# Reshaping a minibinder against a phage head-tail adapter

The target was a phage head-tail adapter protein from an unclassified Sphingobium, or possibly one domain of it.

Target sequence: MSFEPDELDAIHAEFAEPITYTGAGLTAEPITAIPSETDAGAFLGPGKTAKRMTFEIRIVDLPGRPRKGDRIVHETGNWTVIEPDRHRSIDAWILTVEESAP

Starting design, an 88-residue minibinder: QFIINYDAFEEFVKDFPERGKRIISLLFPNIPKEEIENLDTIKVLKKYSKKPVSKKQKKIARLIFRHLRRKFPKYFSKDDFSFEDLDQ

Predicted starting complex, target first:
Amino acid sequence: MSFEPDELDAIHAEFAEPITYTGAGLTAEPITAIPSETDAGAFLGPGKTAKRMTFEIRIVDLPGRPRKGDRIVHETGNWTVIEPDRHRSIDAWILTVEESAP
Amino acid sequence: QFIINYDAFEEFVKDFPERGKRIISLLFPNIPKEEIENLDTIKVLKKYSKKPVSKKQKKIARLIFRHLRRKFPKYFSKDDFSFEDLDQ
Repeated sequence: MSFEPDELDAIHAEFAEPITYTGAGLTAEPITAIPSETDAGAFLGPGKTAKRMTFEIRIVDLPGRPRKGDRIVHETGNWTVIEPDRHRSIDAWILTVEESAP
Repeated sequence: QFIINYDAFEEFVKDFPERGKRIISLLFPNIPKEEIENLDTIKVLKKYSKKPVSKKQKKIARLIFRHLRRKFPKYFSKDDFSFEDLDQ
């Protein structure tokens, strides 16, 4: 099932926060992303209760495909993309990240 | 219909009245502007959440509620939103 672009734009505008993105043709470019912390680690097994951090970015905001190693700066810290996933139903990239040094 | 913890949403709207109106407009895009702007936000939420919910509305709501739980965990938890299937 697909959403209308206006619906996705409005939801993104409500929840997204500023980031700086490096990769996919961008160099330290200010864009917006919806940050998300989940307890997926706890659901994946014992001793893996660390939170999973993702950033959701509209496909139209990235000129190219995000890749492992891309960098995100957010108010929560510096992040490195470890797994990009394309979610066509919401016209977005969901990027799983790990914390990285500045 | 939506099954919503209205007490949780009421506490949220007290702290974020304009955001509360915007979120209700995202959940129910056909609410007349007069109702959104002029009526009590929780009364509007109650009115429209009791209507039948389409499959598209369920998916939109799940996305919005996921973001609400994660961005505003002081106000919302997993159990504050669900759906009742009216085909039963």

The site centred on a target helix carrying Glu7, Ala10, Ile11, Glu14 and Phe15. Beside it lay the N-terminal residues, including Phe3, and strands bearing Ile34, Ser36 and Glu56. The binder approached with its second and fifth helices.

All structures and outcomes here were computed, with each change judged from a predicted complex and nothing measured. Each step made substitutions in the current lead, the best binder up to that point.

## Step 1: Arg19 to Phe, Lys56 to Phe

Binder Arg19, in helix 2, packed against target Glu14, formed a salt bridge with it and hydrogen-bonded to its backbone. Lys56, in helix 5, paired with target Glu4 and Glu7. Changing both to Phe was predicted to impair binding severely.

No reliable complex emerged. Phenyl rings cannot form salt bridges, so the loss of charge pairing on both helices was a likely cause.

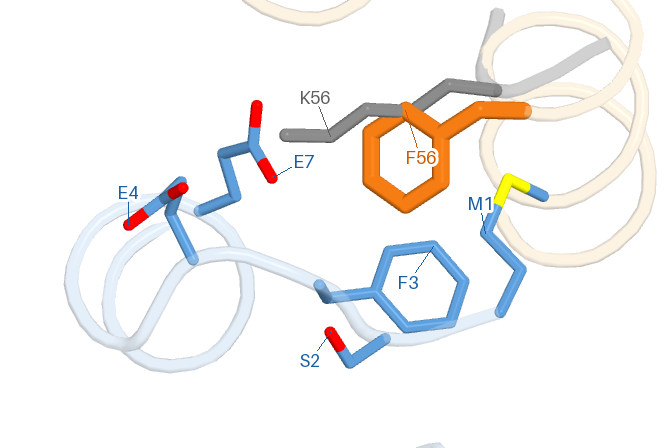
Lys56 to Phe, overlaid on the lead's pose near target Phe3, Glu4 and Glu7, with the old side chain gray, the new one orange and target residues blue. The close-ups each come from a single predicted structure, whose polar contacts are dashed; the text follows the consensus of the predictions, so the two can differ.

## Step 2: Leu26 to Arg, Ile64 to Leu

Leu26, in helix 2, lay across target Ala10, Ile11 and Glu14, while Ile64, in helix 5, touched Ile11 and Phe15. The variant's predicted affinity fell below that of the current lead.

Leu64 kept the same partners, but Arg26 reached only Ala10 and made no salt bridge. Binder Ile23 also lost target Glu14, and binder Lys56 lost Glu4. Thinner packing on the target helix may have been responsible.

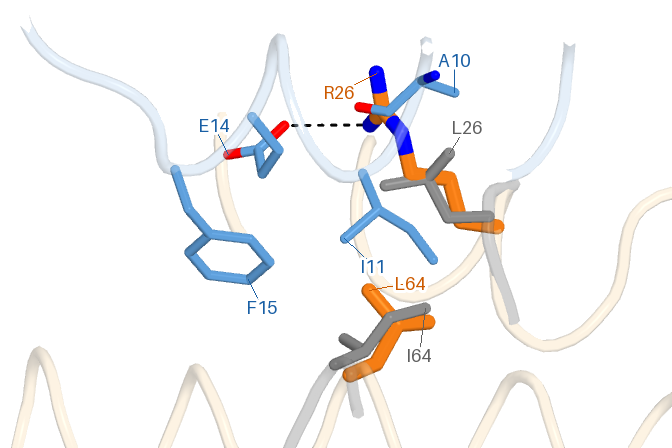
Leu26 to Arg and Ile64 to Leu, with target Ala10, Ile11, Glu14 and Phe15.

## Step 3: Arg22 to Ala, Leu68 to Gln

Arg22, in helix 2, lay against target Glu14 and paired with its charge. Leu68, in helix 5, rested on target Phe15. In the predicted comparison, the current lead had a large advantage.

The variant could not be placed with confidence. Ala removed a salt bridge and Gln put a polar amide beside an aromatic ring, and either could have been costly.

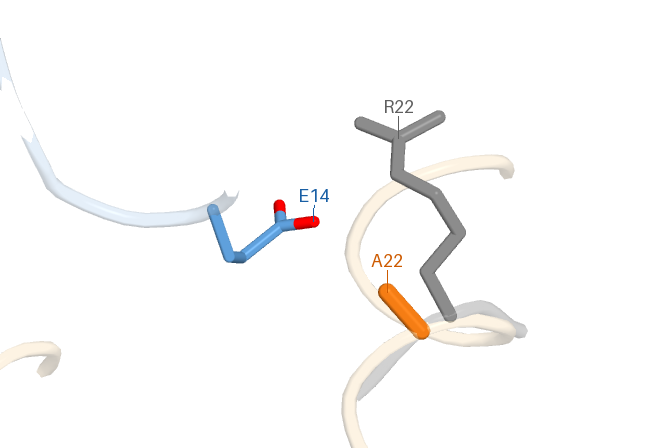
Arg22 to Ala, overlaid on the lead's pose beside target Glu14.

## Step 4: Arg22 to Glu, Leu68 to Ile

These substitutions reversed the charge facing target Glu14 and altered the branching of the side chain on target Phe15. Together they were predicted to weaken binding.

Ile68 still touched Phe15, but Glu22 now sat close to the like charge of Glu14, and binder Leu26 lost target Ile11. Repulsion in place of attraction was the most plausible explanation, though Ile68 may have contributed.

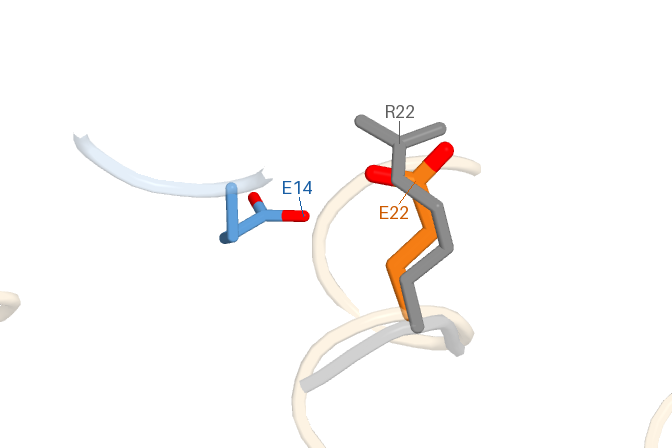
Arg22 to Glu, beside target Glu14.

## Step 5: Leu26 to Pro, Leu68 to Lys

Both leucines made nonpolar contacts, Leu26 with target Ala10, Ile11 and Glu14, and Leu68 with Phe15. The variant's computed affinity dropped far below the lead's.

There was no dependable structure to inspect. Proline lacks a backbone NH and may have distorted helix 2, while Lys brought a charge to a hydrophobic contact.

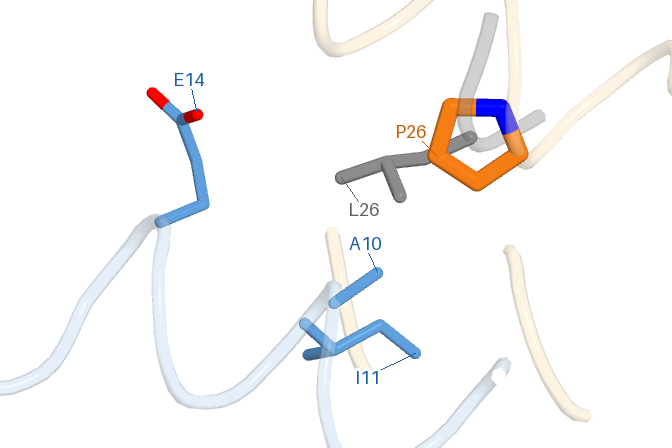
Leu26 to Pro, overlaid on the lead's pose near target Ala10, Ile11 and Glu14.

## Step 6: Ile23 to Leu, Ile64 to Val

Ile23, in helix 2, touched target Glu14 and Phe15, and Ile64 met Ile11 and Phe15. On predicted binding, variant and lead were roughly tied, and the lead was kept.

Both new residues retained their predecessors' partners, suggesting that these positions tolerated small changes in aliphatic shape.

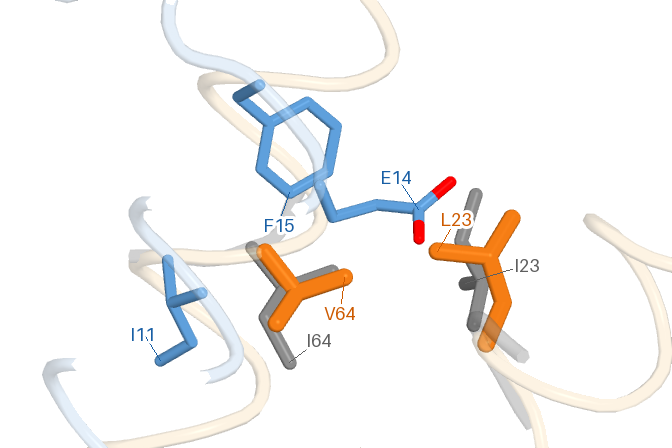
Ile23 to Leu and Ile64 to Val, with target Ile11, Glu14 and Phe15.

## Step 7: Ile64 to Tyr, His67 to Leu

Ile64 sat against target Ile11 and Phe15, and His67, a turn further along helix 5, touched Phe15 and Ile34. The pair of substitutions was predicted to damage binding badly.

The binding mode became uncertain. Tyr may have been too large for a space that had accommodated Ile, Leu and Val, but its effect could not be separated from that of Leu67.

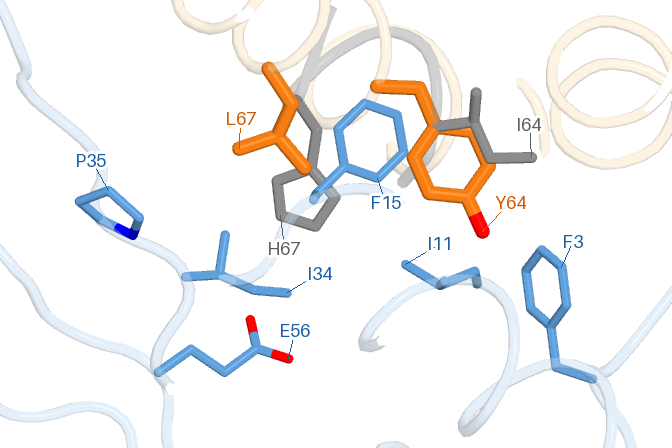
Ile64 to Tyr and His67 to Leu, near target Ile11, Phe15 and Ile34.

## Step 8: Leu26 to Ala, His67 to Ala

Leu26 covered target Ala10, Ile11 and Glu14, and His67 spanned Phe15 and Ile34. With both cut back to a methyl group, predicted affinity sank well beneath the lead's.

No convincing complex formed in the model, presumably because both binder helices had given up packing surface at once.

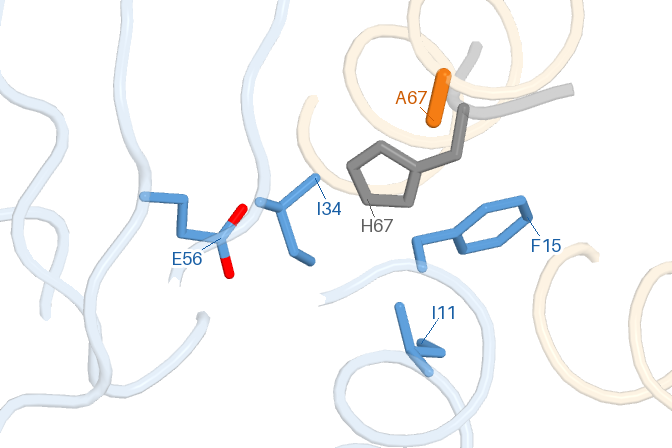
His67 to Ala, near target Ile11, Phe15, Ile34 and Glu56.

## Step 9: Arg22 to Glu, Leu26 to Tyr

These neighbours on helix 2 both touched target Glu14, and Leu26 also reached Ala10 and Ile11. The prediction favored the current lead by a wide margin.

The variant had no well-defined placement. Glu22 had been less damaging alongside Ile68 in step 4, which hinted that the bulky Tyr26 added a problem of its own.

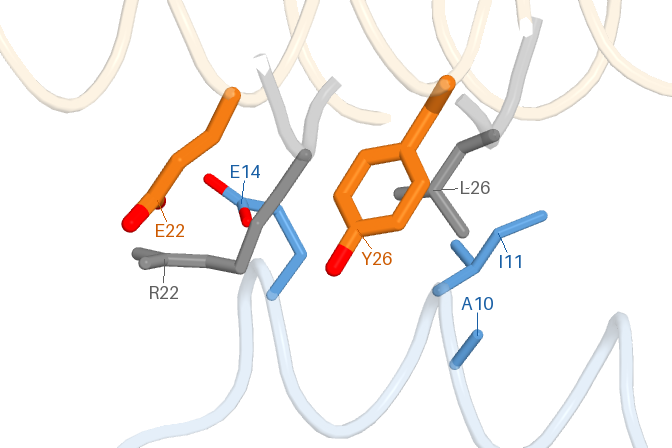
Arg22 to Glu and Leu26 to Tyr, with target Ala10, Ile11 and Glu14.

## Step 10: Arg22 to Tyr, Ile60 to Asn

Arg22 paired with target Glu14, and Ile60, in helix 5, leaned on target Phe3. Replacing them was predicted to weaken binding sharply.

The model gave no trustworthy arrangement. Tyr could not supply the positive charge, and the small, polar Asn was probably a poor partner for Phe3.

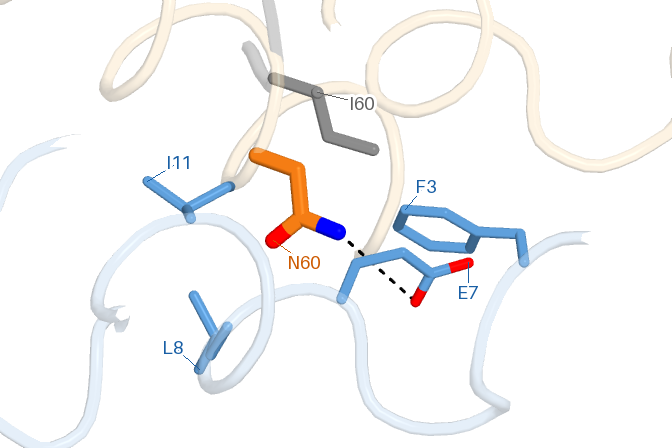
Ile60 to Asn, near target Phe3, Glu7, Leu8 and Ile11.

## Step 11: Lys56 to Arg, His67 to Lys

Binder Lys56 formed salt bridges with target Glu4 and Glu7, while His67 touched Phe15 and Ile34. The variant's predicted affinity rose above the lead's, and it became the current lead, carrying both substitutions forward.

Arg56 gave up Glu4 but kept Glu7, packed against target Met1 and hydrogen-bonded to the backbone of Ser2. Lys67 retained Phe15 and Ile34, added Ile11 and formed a salt bridge with target Glu56. Both long side chains combined packing with charge pairing, so either could have supplied the gain.

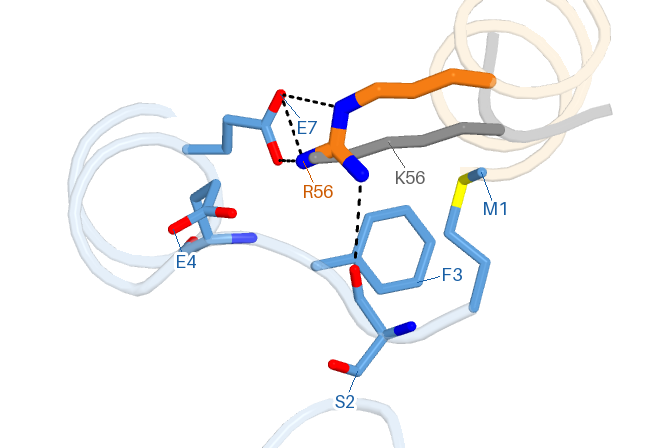
Lys56 to Arg, with target Met1, Ser2, Phe3, Glu4 and Glu7.

## Step 12: Lys59 to Ile, Leu68 to Met

In the current lead, Lys59 of helix 5 touched target Phe3 and hydrogen-bonded to the backbone of Met1, while Leu68 rested on Phe15. The computed comparison was about even, so neither substitution was kept.

Ile59 held Phe3 without the hydrogen bond, and Met68 held Phe15. Binder Arg19 lost its hydrogen bond to the Glu14 backbone, and Arg70 exchanged one to target Ser36 for packing. The preserved hydrophobic contacts apparently mattered more than these bonds.

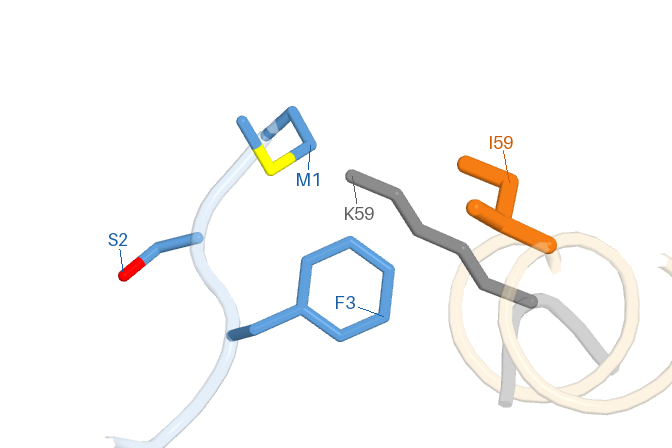
Lys59 to Ile, with target Met1, Ser2 and Phe3.

## Step 13: Leu63 to Trp, Arg70 to Tyr

Leu63, in helix 5, sat among target Phe3, Ile11 and Ile90, and Arg70, further along, hydrogen-bonded to Ser36. Introducing the two aromatics was predicted to impair binding.

Trp63 lost Phe3 but gained target Leu8 and Glu56, hydrogen-bonding to the latter. Tyr70 lost its hydrogen bond and spread over target Pro35, Ser36, Glu37 and Met53, while binder Arg56 left Met1. The broader contacts did not readily explain the decline, although a looser hold on the target's N-terminus may have contributed.

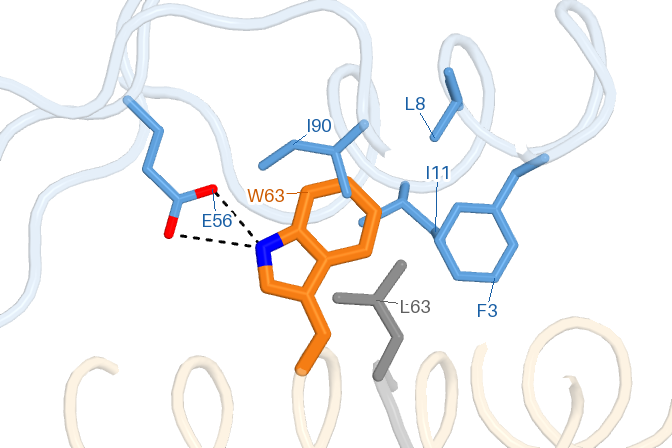
Leu63 to Trp, with target Phe3, Leu8, Ile11, Glu56 and Ile90.

## Step 14: Lys59 to Leu, Lys67 to Ile

Lys59 contacted target Phe3 and the Met1 backbone. Lys67 lay along target Ile11, Phe15 and Ile34 and paired with Glu56. Predicted affinity climbed far above the lead's, and this variant took over as the current lead, with Arg56 retained.

Leu59 packed against Met1, Ser2 and Phe3, and Ile67 against Phe15 and Ile34. Binder Arg66 took over the salt bridge to target Glu56, Lys71 gained Pro35, and Arg70 swapped its Ser36 bond for a backbone-to-backbone hydrogen bond with Glu37. On helix 2, Ile23 lost Glu14 and Leu26 lost Ile11.

Helix 5 plausibly benefited from covering nonpolar surface without burying lysine charges, while a neighbour satisfied Glu56. Neither substitution was tested alone.

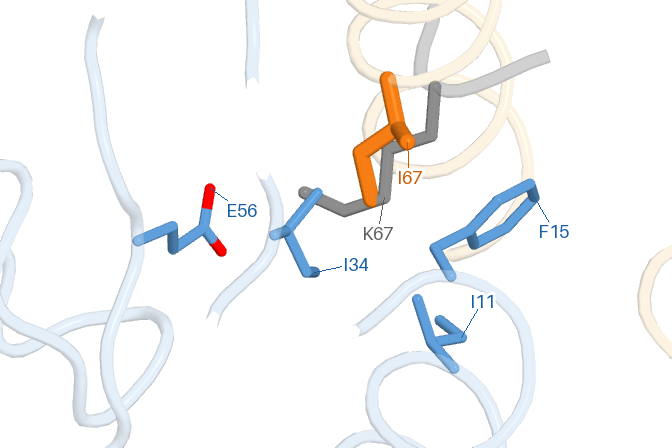
Lys67 to Ile, with target Ile11, Phe15, Ile34 and Glu56.

## Step 15: Ile60 to Lys, Ile67 to His

Ile60 now touched target Phe3 and Glu7, and Ile67 met Phe15 and Ile34. In predicted binding, the advantage lay heavily with the current lead.

Lys60 touched Phe3 and Ile11 and formed a salt bridge with Glu7, while His67 kept the same partners as Ile. Binder Ile23 regained Glu14, but Leu59 lost Ser2, Leu63 lost Phe3, and Arg70 lost its backbone bond to Glu37. More polar residues at these hydrophobic contacts may have unseated helix 5, at a cost the new salt bridge could not repay.

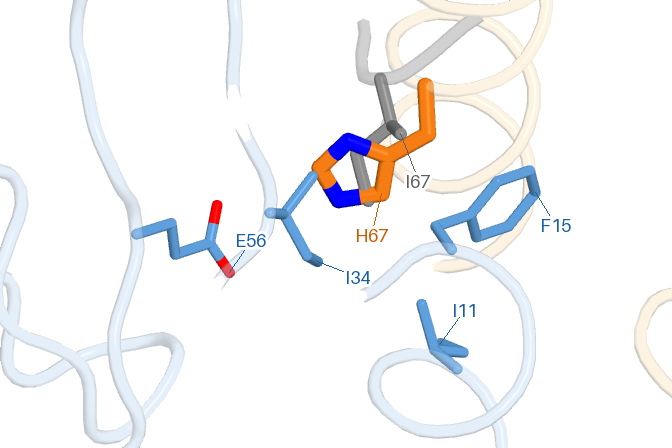
Ile67 to His, with target Ile11, Phe15, Ile34 and Glu56.

## Step 16: Arg56 to Lys, Leu68 to Trp

Binder Arg56 engaged target Met1, the Ser2 backbone and Glu7, and Leu68 touched Phe15. These substitutions were predicted to reduce binding greatly.

Lys56 preserved those interactions and also packed on Glu7, Trp68 still touched Phe15, and binder Ile23 regained Glu14. The contacts therefore did not account for the loss. The bulk of Trp was one suspect, but a contribution from Lys56 could not be excluded.

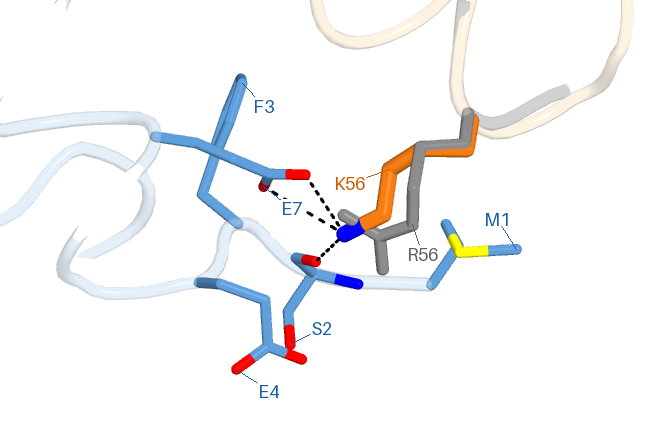
Arg56 to Lys, with target Met1, Ser2, Phe3, Glu4 and Glu7.

## The final design

The best design overall came from step 14 and differed from the start by Lys56 to Arg, Lys59 to Leu and His67 to Ile. Its interface was modelled with confidence, and its predicted binding was far better than the starting design's.

Final sequence: QFIINYDAFEEFVKDFPERGKRIISLLFPNIPKEEIENLDTIKVLKKYSKKPVSKRQKLIARLIFRILRRKFPKYFSKDDFSFEDLDQ

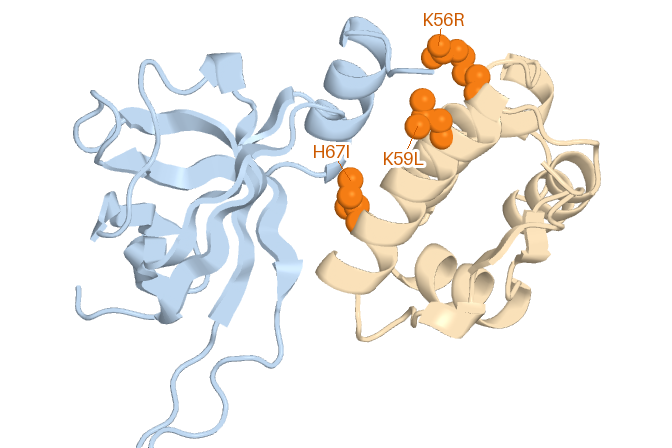
The whole final complex, with the target pale blue, the binder pale orange and side chains that differ from the start as orange spheres.

## What this target wants from a binder

Because substitutions came in pairs, preferences at single positions remained inferences. The predictions favored a medium-sized aliphatic face on helix 5: Leu59, Ile60 and Leu63 around target Phe3, and Ile64, Ile67 and Leu68 around Phe15, with Leu63 and Ile64 also covering Ile11. Ile23 and Leu26 completed the packing from helix 2. Leu23, Val64 and Met68 appeared to be tolerated.

Around that core, the predictions favored positive charge facing the target's glutamates: binder Arg19 and Arg22 at Glu14, Arg56 at Glu7, Arg66 at Glu56 and Lys71 at Glu17.

They disfavored variants that removed or reversed the charge facing Glu14, replaced Leu26, put polar residues at binder positions 60 or 68, or introduced large aromatics at 63, 64 or 68. The best predicted binding came from compact nonpolar side chains on the target's hydrophobic patch, with charged ones around its rim.